# Side-chain replacements in a nanobody against Loader and inhibitor of G40P protein

The target was Loader and inhibitor of G40P protein, possibly a single domain of it.

Target sequence: MDSTEIISQLIQRRKDLHPDDPAIQEIWNEMVEVLKDNEEKTISLFNSSSKEELYWLSEIFEDLSFEFQSKKLIDCLLELQEKSPDIDMEDDILYAKESMNNDQ

Starting nanobody, numbered sequentially rather than by an antibody scheme: EVQLVESGGGLVQPGGSLTLSCAASGFTFSNYIIAWYRQAPGKKRELVAGIWRVGGAIYMDSVKGRFTISRDNAKNSVYLQMNSLRAEDTAVYYCAARLPPGGIDESKHQYWGQGTLVTVSS

Structure prediction before any mutation:
Amino acid sequence: MDSTEIISQLIQRRKDLHPDDPAIQEIWNEMVEVLKDNEEKTISLFNSSSKEELYWLSEIFEDLSFEFQSKKLIDCLLELQEKSPDIDMEDDILYAKESMNNDQ
Amino acid sequence: EVQLVESGGGLVQPGGSLTLSCAASGFTFSNYIIAWYRQAPGKKRELVAGIWRVGGAIYMDSVKGRFTISRDNAKNSVYLQMNSLRAEDTAVYYCAARLPPGGIDESKHQYWGQGTLVTVSS
Repeated sequence: MDSTEIISQLIQRRKDLHPDDPAIQEIWNEMVEVLKDNEEKTISLFNSSSKEELYWLSEIFEDLSFEFQSKKLIDCLLELQEKSPDIDMEDDILYAKESMNNDQ
Repeated sequence: EVQLVESGGGLVQPGGSLTLSCAASGFTFSNYIIAWYRQAPGKKRELVAGIWRVGGAIYMDSVKGRFTISRDNAKNSVYLQMNSLRAEDTAVYYCAARLPPGGIDESKHQYWGQGTLVTVSS
């Protein structure tokens, strides 16, 4: 099963859970595990995602930023925000920026 | 029952320090973004600092370098360390838990504490 299909299934599981469900943590961890090994695939997936999918994926933007430590990822997220300003992900992108270790 | 209970407020002289604590119960704390807000008399409530579940933090410009937010998910607690306090920091400080994602058109759900008063005065 490819990464796009796995992520789509995980988003569907996430959507079906109450916000207080502790199983959400497992879903977030699984999403990160699927994406963390390939930044270019992650960026490609984000760029092809629907607005609804980006809304749910925004929950792990900080996690992936922490994993990748990549300005390229942050630039991708900022472009997505510009294209879809109606998605409520501005704070998640800000937190993703803040989770990068700053260059010395 | 959902509760957020702030503590640690009080009277302090300019240049002093305080640590605010927020204890949470009745919800899955580790799923939430936690933030401190403050409201001075006659002013709008404003975000002071926020902390994401993996430790990313944001601060309003006027408190950067003076305030530090931290969380302990095992204790369901968030802390705000406030150093170099100024008179303009006088406010009621509120702990808030924000649901992820941001709860767009389907009603954002934030849980709020009742606040703790911080007074910075000589």

All structures and binding effects described here were predicted by computation, and none was measured.

## I33->Y/W52->R/P100->K

The candidate I33->Y/W52->R/P100->K was predicted to bind about as tightly as the starting design, which remained the incumbent. R52 formed a salt bridge with target E62, while K100 exchanged proline's packing against target W28 and E59 for contacts with Y55, S58 and D92. However, positions 33 and 52 no longer rested firmly on target Y95, and binder P101 lost its packing. The gains and losses may have cancelled.

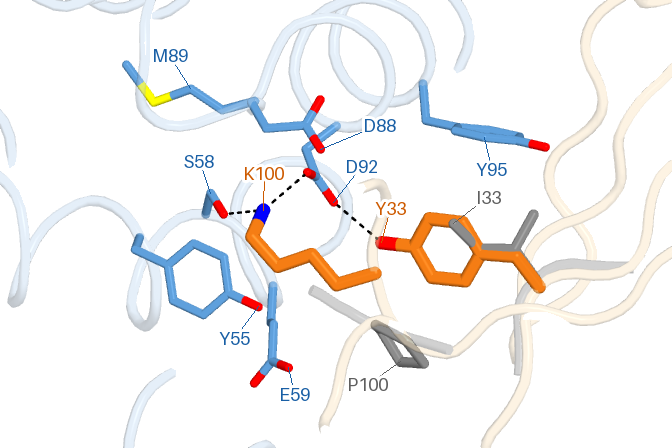
P100->K and I33->Y, with old side chains in gray, new ones in orange, and target residues including Y55, S58, D92 and Y95 in blue. Each close-up shows one of several predicted models, with close polar atoms joined by dashes; the text follows the consensus of the predictions, so the two can differ.

## R98->Y

R98->Y in CDR3 was predicted to be neutral and was not kept. Neither side chain made a persistent contact with the target, consistent with a minor role in this background.

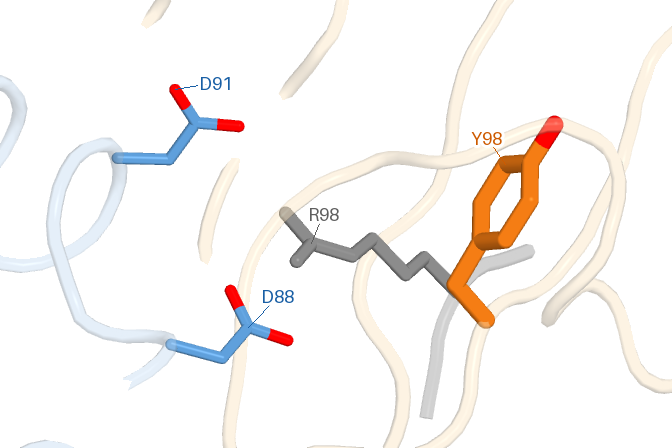
R98->Y beside target D88 and D91.

## W52->G

W52->G was computed to be strongly favorable, and this candidate became the incumbent. The CDR2 tryptophan had lain against target E62 and Y95, which glycine hardly reached. In exchange, the backbone of binder R53 and V54 gained hydrogen bonds to target E62, and V54 also packed against target D63. The bulky indole had probably kept the loop from settling around the glutamate, whose carboxylate is a good acceptor for backbone amides.

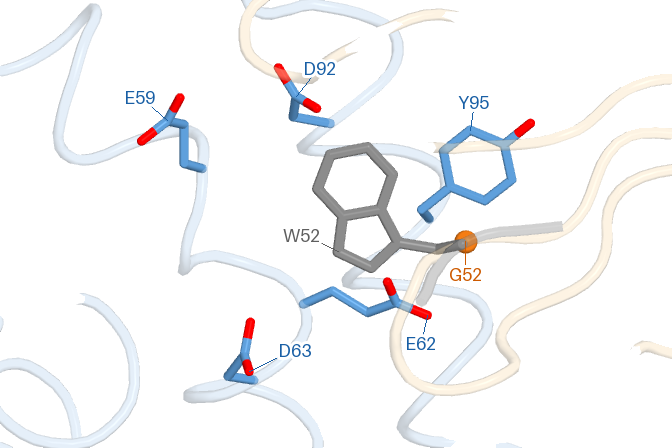
W52->G with target E59, E62, D63, D92 and Y95.

## G103->H

G103->H was expected neither to help nor to hurt, so glycine stayed. Its backbone had hydrogen-bonded to target D88, whereas histidine found no lasting partner. Binder G102 also lost its bonds to target D88 and D92, suggesting that these CDR3 interactions contributed little net stability.

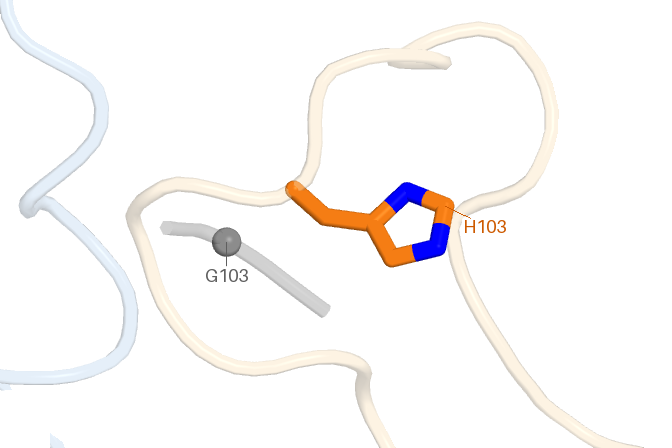
G103->H, with the old binder laid onto the new pose and no target residue near enough to be drawn.

## G102->H

Predicted binding was essentially unchanged by G102->H, and the incumbent stood. Backbone hydrogen bonds to target D88 and D92 gave way to packing against target Y55 and hydrogen bonds to its backbone and to target S58. One set of contacts apparently substituted for the other.

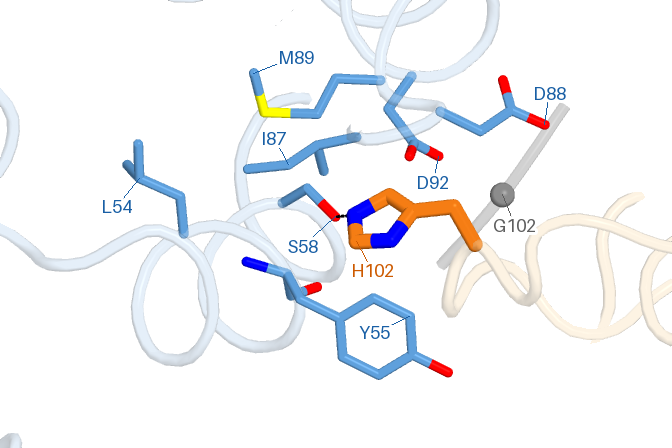
G102->H among target residues including Y55, S58, D88 and D92.

## V54->T/G56->L

The V54->T/G56->L candidate was predicted to bind far more weakly and was discarded. In the incumbent, both positions hydrogen-bonded to target E62 through the backbone, and V54 lay against target E62, D63 and F66. The candidate could not be placed reliably on the target, so no new contacts could explain the loss. Added polarity at 54, added bulk at 56, or both may have disturbed the loop.

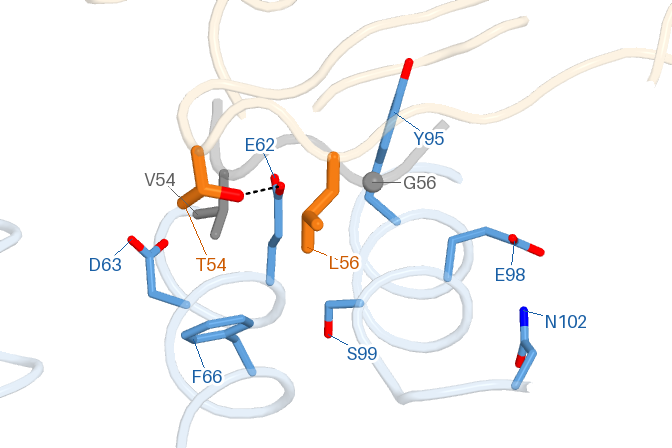
V54->T and G56->L with target residues including E62, D63, F66 and Y95.

## I58->L

I58->L was computed to be neutral and was not carried forward. Leucine preserved the hydrophobic contact with target L94 and Y95 and also reached E98. Elsewhere, binder R98 gained a salt bridge to target D91 while CDR3 lost backbone hydrogen bonds. Either aliphatic shape seemed to suit this patch of helix.

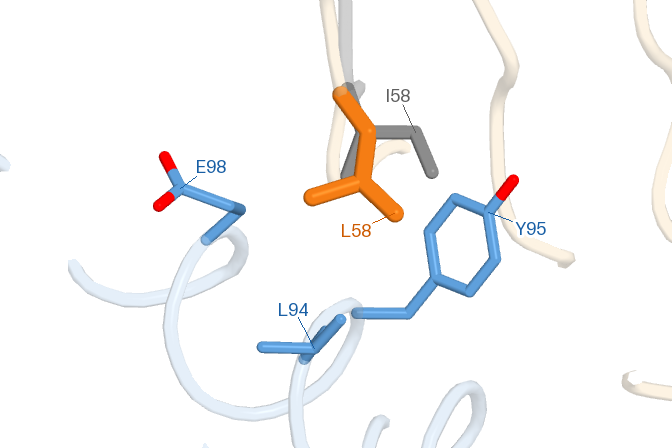
I58->L beside target L94, Y95 and E98.

## G52->R

G52->R was predicted to be strongly deleterious, and glycine was retained. Arginine formed a salt bridge with target E62, but the backbone of binder R53 and V54 lost its hydrogen bonds to that residue. These were the bonds that had appeared when tryptophan was removed. Room for the loop to approach therefore seemed more valuable than a complementary charge.

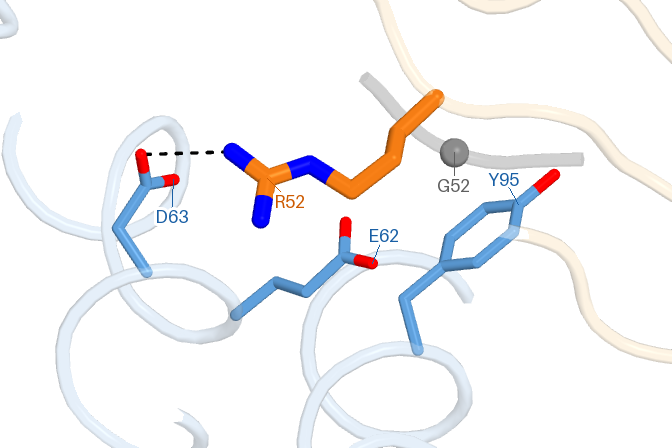
G52->R with target E62, D63 and Y95.

## P100->L

With P100->L, the nanobody was predicted to bind about as tightly as the incumbent, which was kept. Proline had packed against target W28 and E59, whereas leucine only grazed E59 and D92. Binder I104 lost contact with target D91 but gained it with target Y55, so CDR3 may have compensated by rearranging.

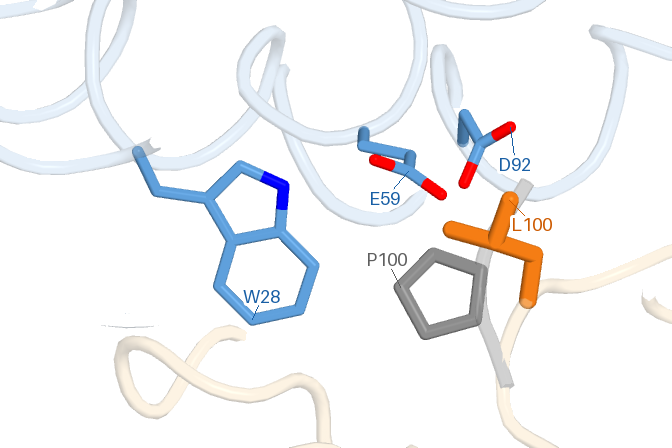
P100->L near target W28, E59 and D92.

## V54->S

V54->S was expected to hurt binding greatly and was rejected. Serine kept the backbone bond to target E62 and the packing against E62 and F66, but met target D63 with a hydrogen bond in place of packing. In CDR1, binder T28 lost contact with target P22, and binder N31 lost its bonds to the backbone of target P19 and D21. Valine's nonpolar bulk probably helped seat the nanobody in a way that a small hydroxyl side chain could not.

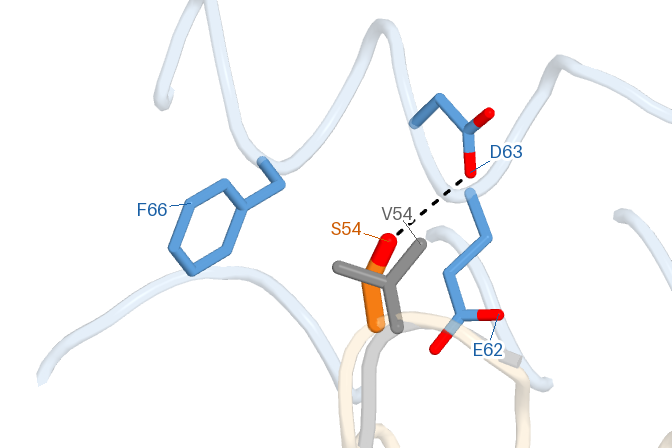
V54->S with target E62, D63 and F66.

## I33->F/G50->Y

The pair I33->F/G50->Y was computed to be highly unfavorable, leaving the incumbent in place. Both new rings packed against target Y95, which I33 had already contacted and G50 had only brushed. Binder K108 lost its packing against target D88, but the contacts did not account for so large an effect. Crowding around target Y95 was one possible cause.

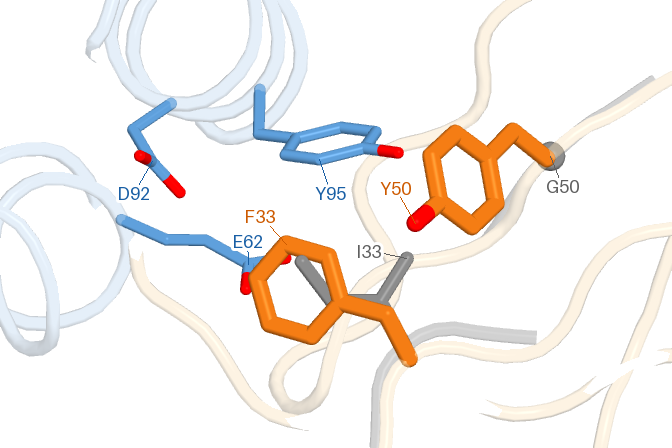
I33->F and G50->Y near target E62, D92 and Y95.

## P101->G/I104->H/H109->Y

The CDR3 candidate P101->G/I104->H/H109->Y was predicted to bind more tightly and became the incumbent. G101 gave up proline's packing against target Y55, W56 and E59 for a backbone hydrogen bond to target D92. H104 kept isoleucine's contacts with target D91, lost that with Y95 and added a hydrogen bond to E90. Position 109 had no stable contact before or after.

Binder R98 also gained a salt bridge to target D91, and binder G103 a main-chain bond to target D88, although CDR1 lost some contact. A more flexible, polar loop may have fitted this acidic stretch better, but no replacement was tested alone.

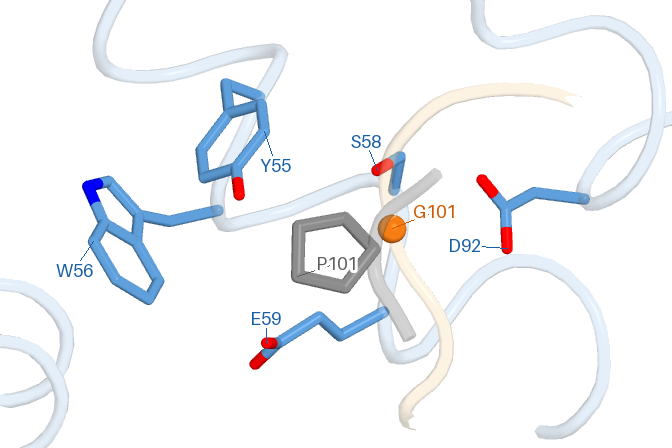
P101->G with target Y55, W56, S58, E59 and D92.

## G50->I/G56->E

Much weaker binding was predicted for G50->I/G56->E, which was set aside. I50 gained packing against target Y95, and E56 lay against target E98 but lacked glycine's backbone bond to target E62. Binder V54 lost its own bond to that glutamate, along with its packing against target D63 and F66. Charge repulsion at 56 or crowding at 50 could have displaced CDR2.

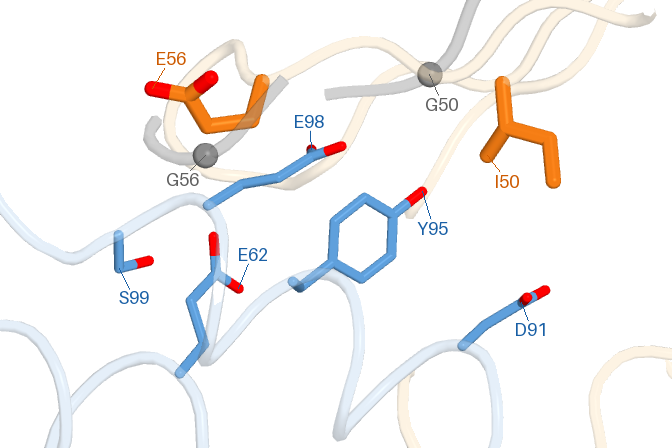
G50->I and G56->E with target E62, D91, Y95, E98 and S99.

## G52->V/G55->Y/P100->R

G52->V/G55->Y/P100->R was predicted to be highly deleterious and was not adopted. V52 packed against target E62 and Y95. The binder's new Y55 lay against target E62 and F66, without glycine's backbone bond to E62. R100 formed a salt bridge with target D63 and engaged target W28 and the E59 backbone, both of which binder R53 lost. Competition between the arginines and added bulk in CDR2 were plausible causes that could not be separated.

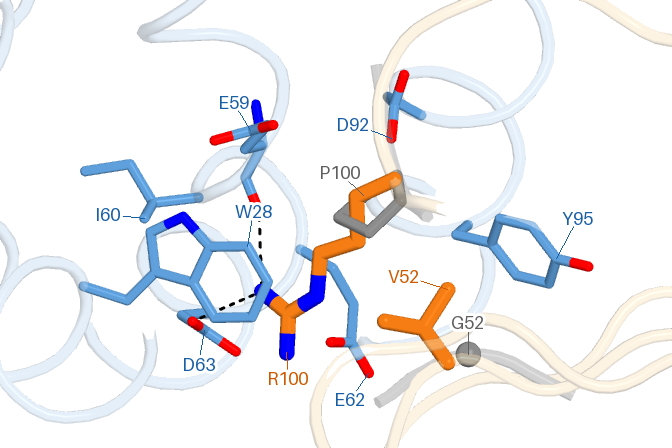
P100->R and G52->V among target residues including W28, E59, E62, D63 and Y95.

## Y32->K/R53->Y

Y32->K/R53->Y was expected to hurt severely, and the incumbent was unchanged. Y32 had hydrogen-bonded to target D20, while R53 had packed against target W28, bonded to E59 and E62, and formed a salt bridge with D63. No dependable binding geometry emerged for the candidate. Removing so well connected an arginine was a likely cause, although the lysine may have contributed.

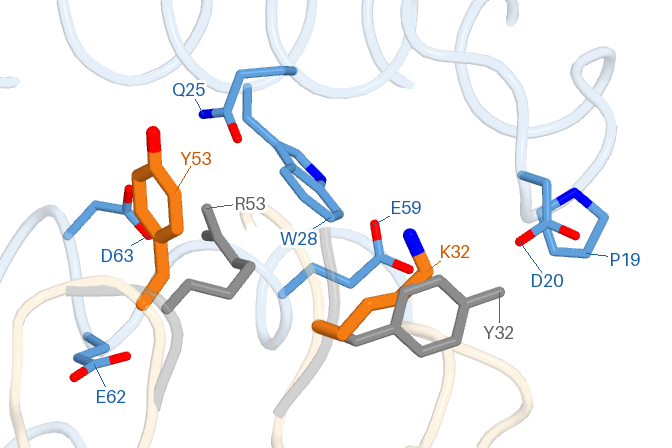
R53->Y and Y32->K, with the candidate laid onto the earlier design's pose, near target residues including D20, W28, E59 and D63.

## G56->A/H104->S

G56->A/H104->S was predicted to be beneficial, and both replacements were kept. A56 retained the backbone bond to target E62 and added packing against target E62, Y95, E98 and S99, suggesting that a methyl group filled a small space without displacing the loop. S104 exchanged hydrogen bonds with target E90 and D91 for backbone and side-chain bonds to D88, while still resting against D91. Either replacement, or both, could have produced the gain.

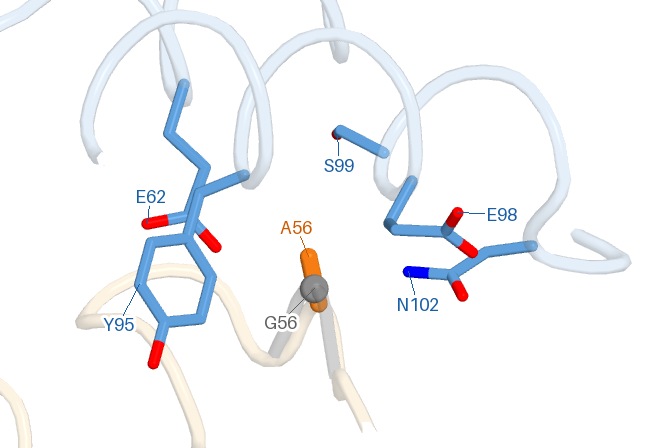
G56->A with target E62, Y95, E98, S99 and N102.

## S30->G/G55->A/G102->E

The combination S30->G/G55->A/G102->E was computed to make no appreciable difference and was not retained. Positions 30 and 102 made only glancing contact before and after, and A55 preserved the backbone bond to target E62. Binder G103 and S104 lost their bonds to target D88, which a new bond from S104 to target D91 may have partly offset.

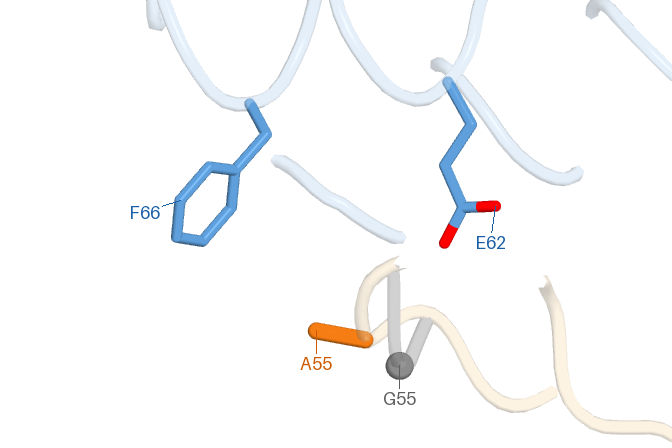
G55->A beside target E62 and F66.

## W52->G/G56->A/P101->G/I104->S/H109->Y

The best design overall carried W52->G/G56->A/P101->G/I104->S/H109->Y and was predicted to bind far more tightly than the starting nanobody, with a confidently modelled interface.

Final sequence: EVQLVESGGGLVQPGGSLTLSCAASGFTFSNYIIAWYRQAPGKKRELVAGIGRVGAAIYMDSVKGRFTISRDNAKNSVYLQMNSLRAEDTAVYYCAARLPGGGSDESKYQYWGQGTLVTVSS

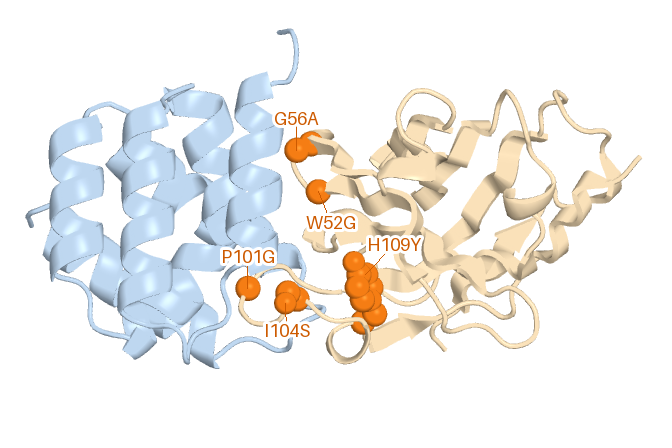
The whole final complex, with the target in pale blue, the binder in pale orange and side chains that differ from the start as orange spheres.

Above all, the predictions favored a compact CDR2 whose backbone, from binder positions 53 to 56, could hydrogen-bond to target E62. Glycine at 52 gave the only large gain, and valine at 54 was much preferred to serine. Glycine or alanine suited 55 and 56, whereas larger residues there or at 50 appeared only in strongly unfavorable combinations.

Around this loop, the favored design kept binder R53 against target W28, E59 and D63, and aliphatic side chains at 33 and 58 against target Y95. Binder T28, N31 and Y32 supplied hydrogen bonds to target D20 and D21. CDR3 was more tolerant, and its best version used G101, G103 and S104 to hydrogen-bond with target D88 and D92, while binder R98 paired with target D91.

The predictions argued against adding bulk at 52, losing nonpolar packing at 54, or introducing positive charge merely because the target surface was acidic. A new salt bridge or ring contact did not compensate when the CDR2 backbone lost its hold on target E62.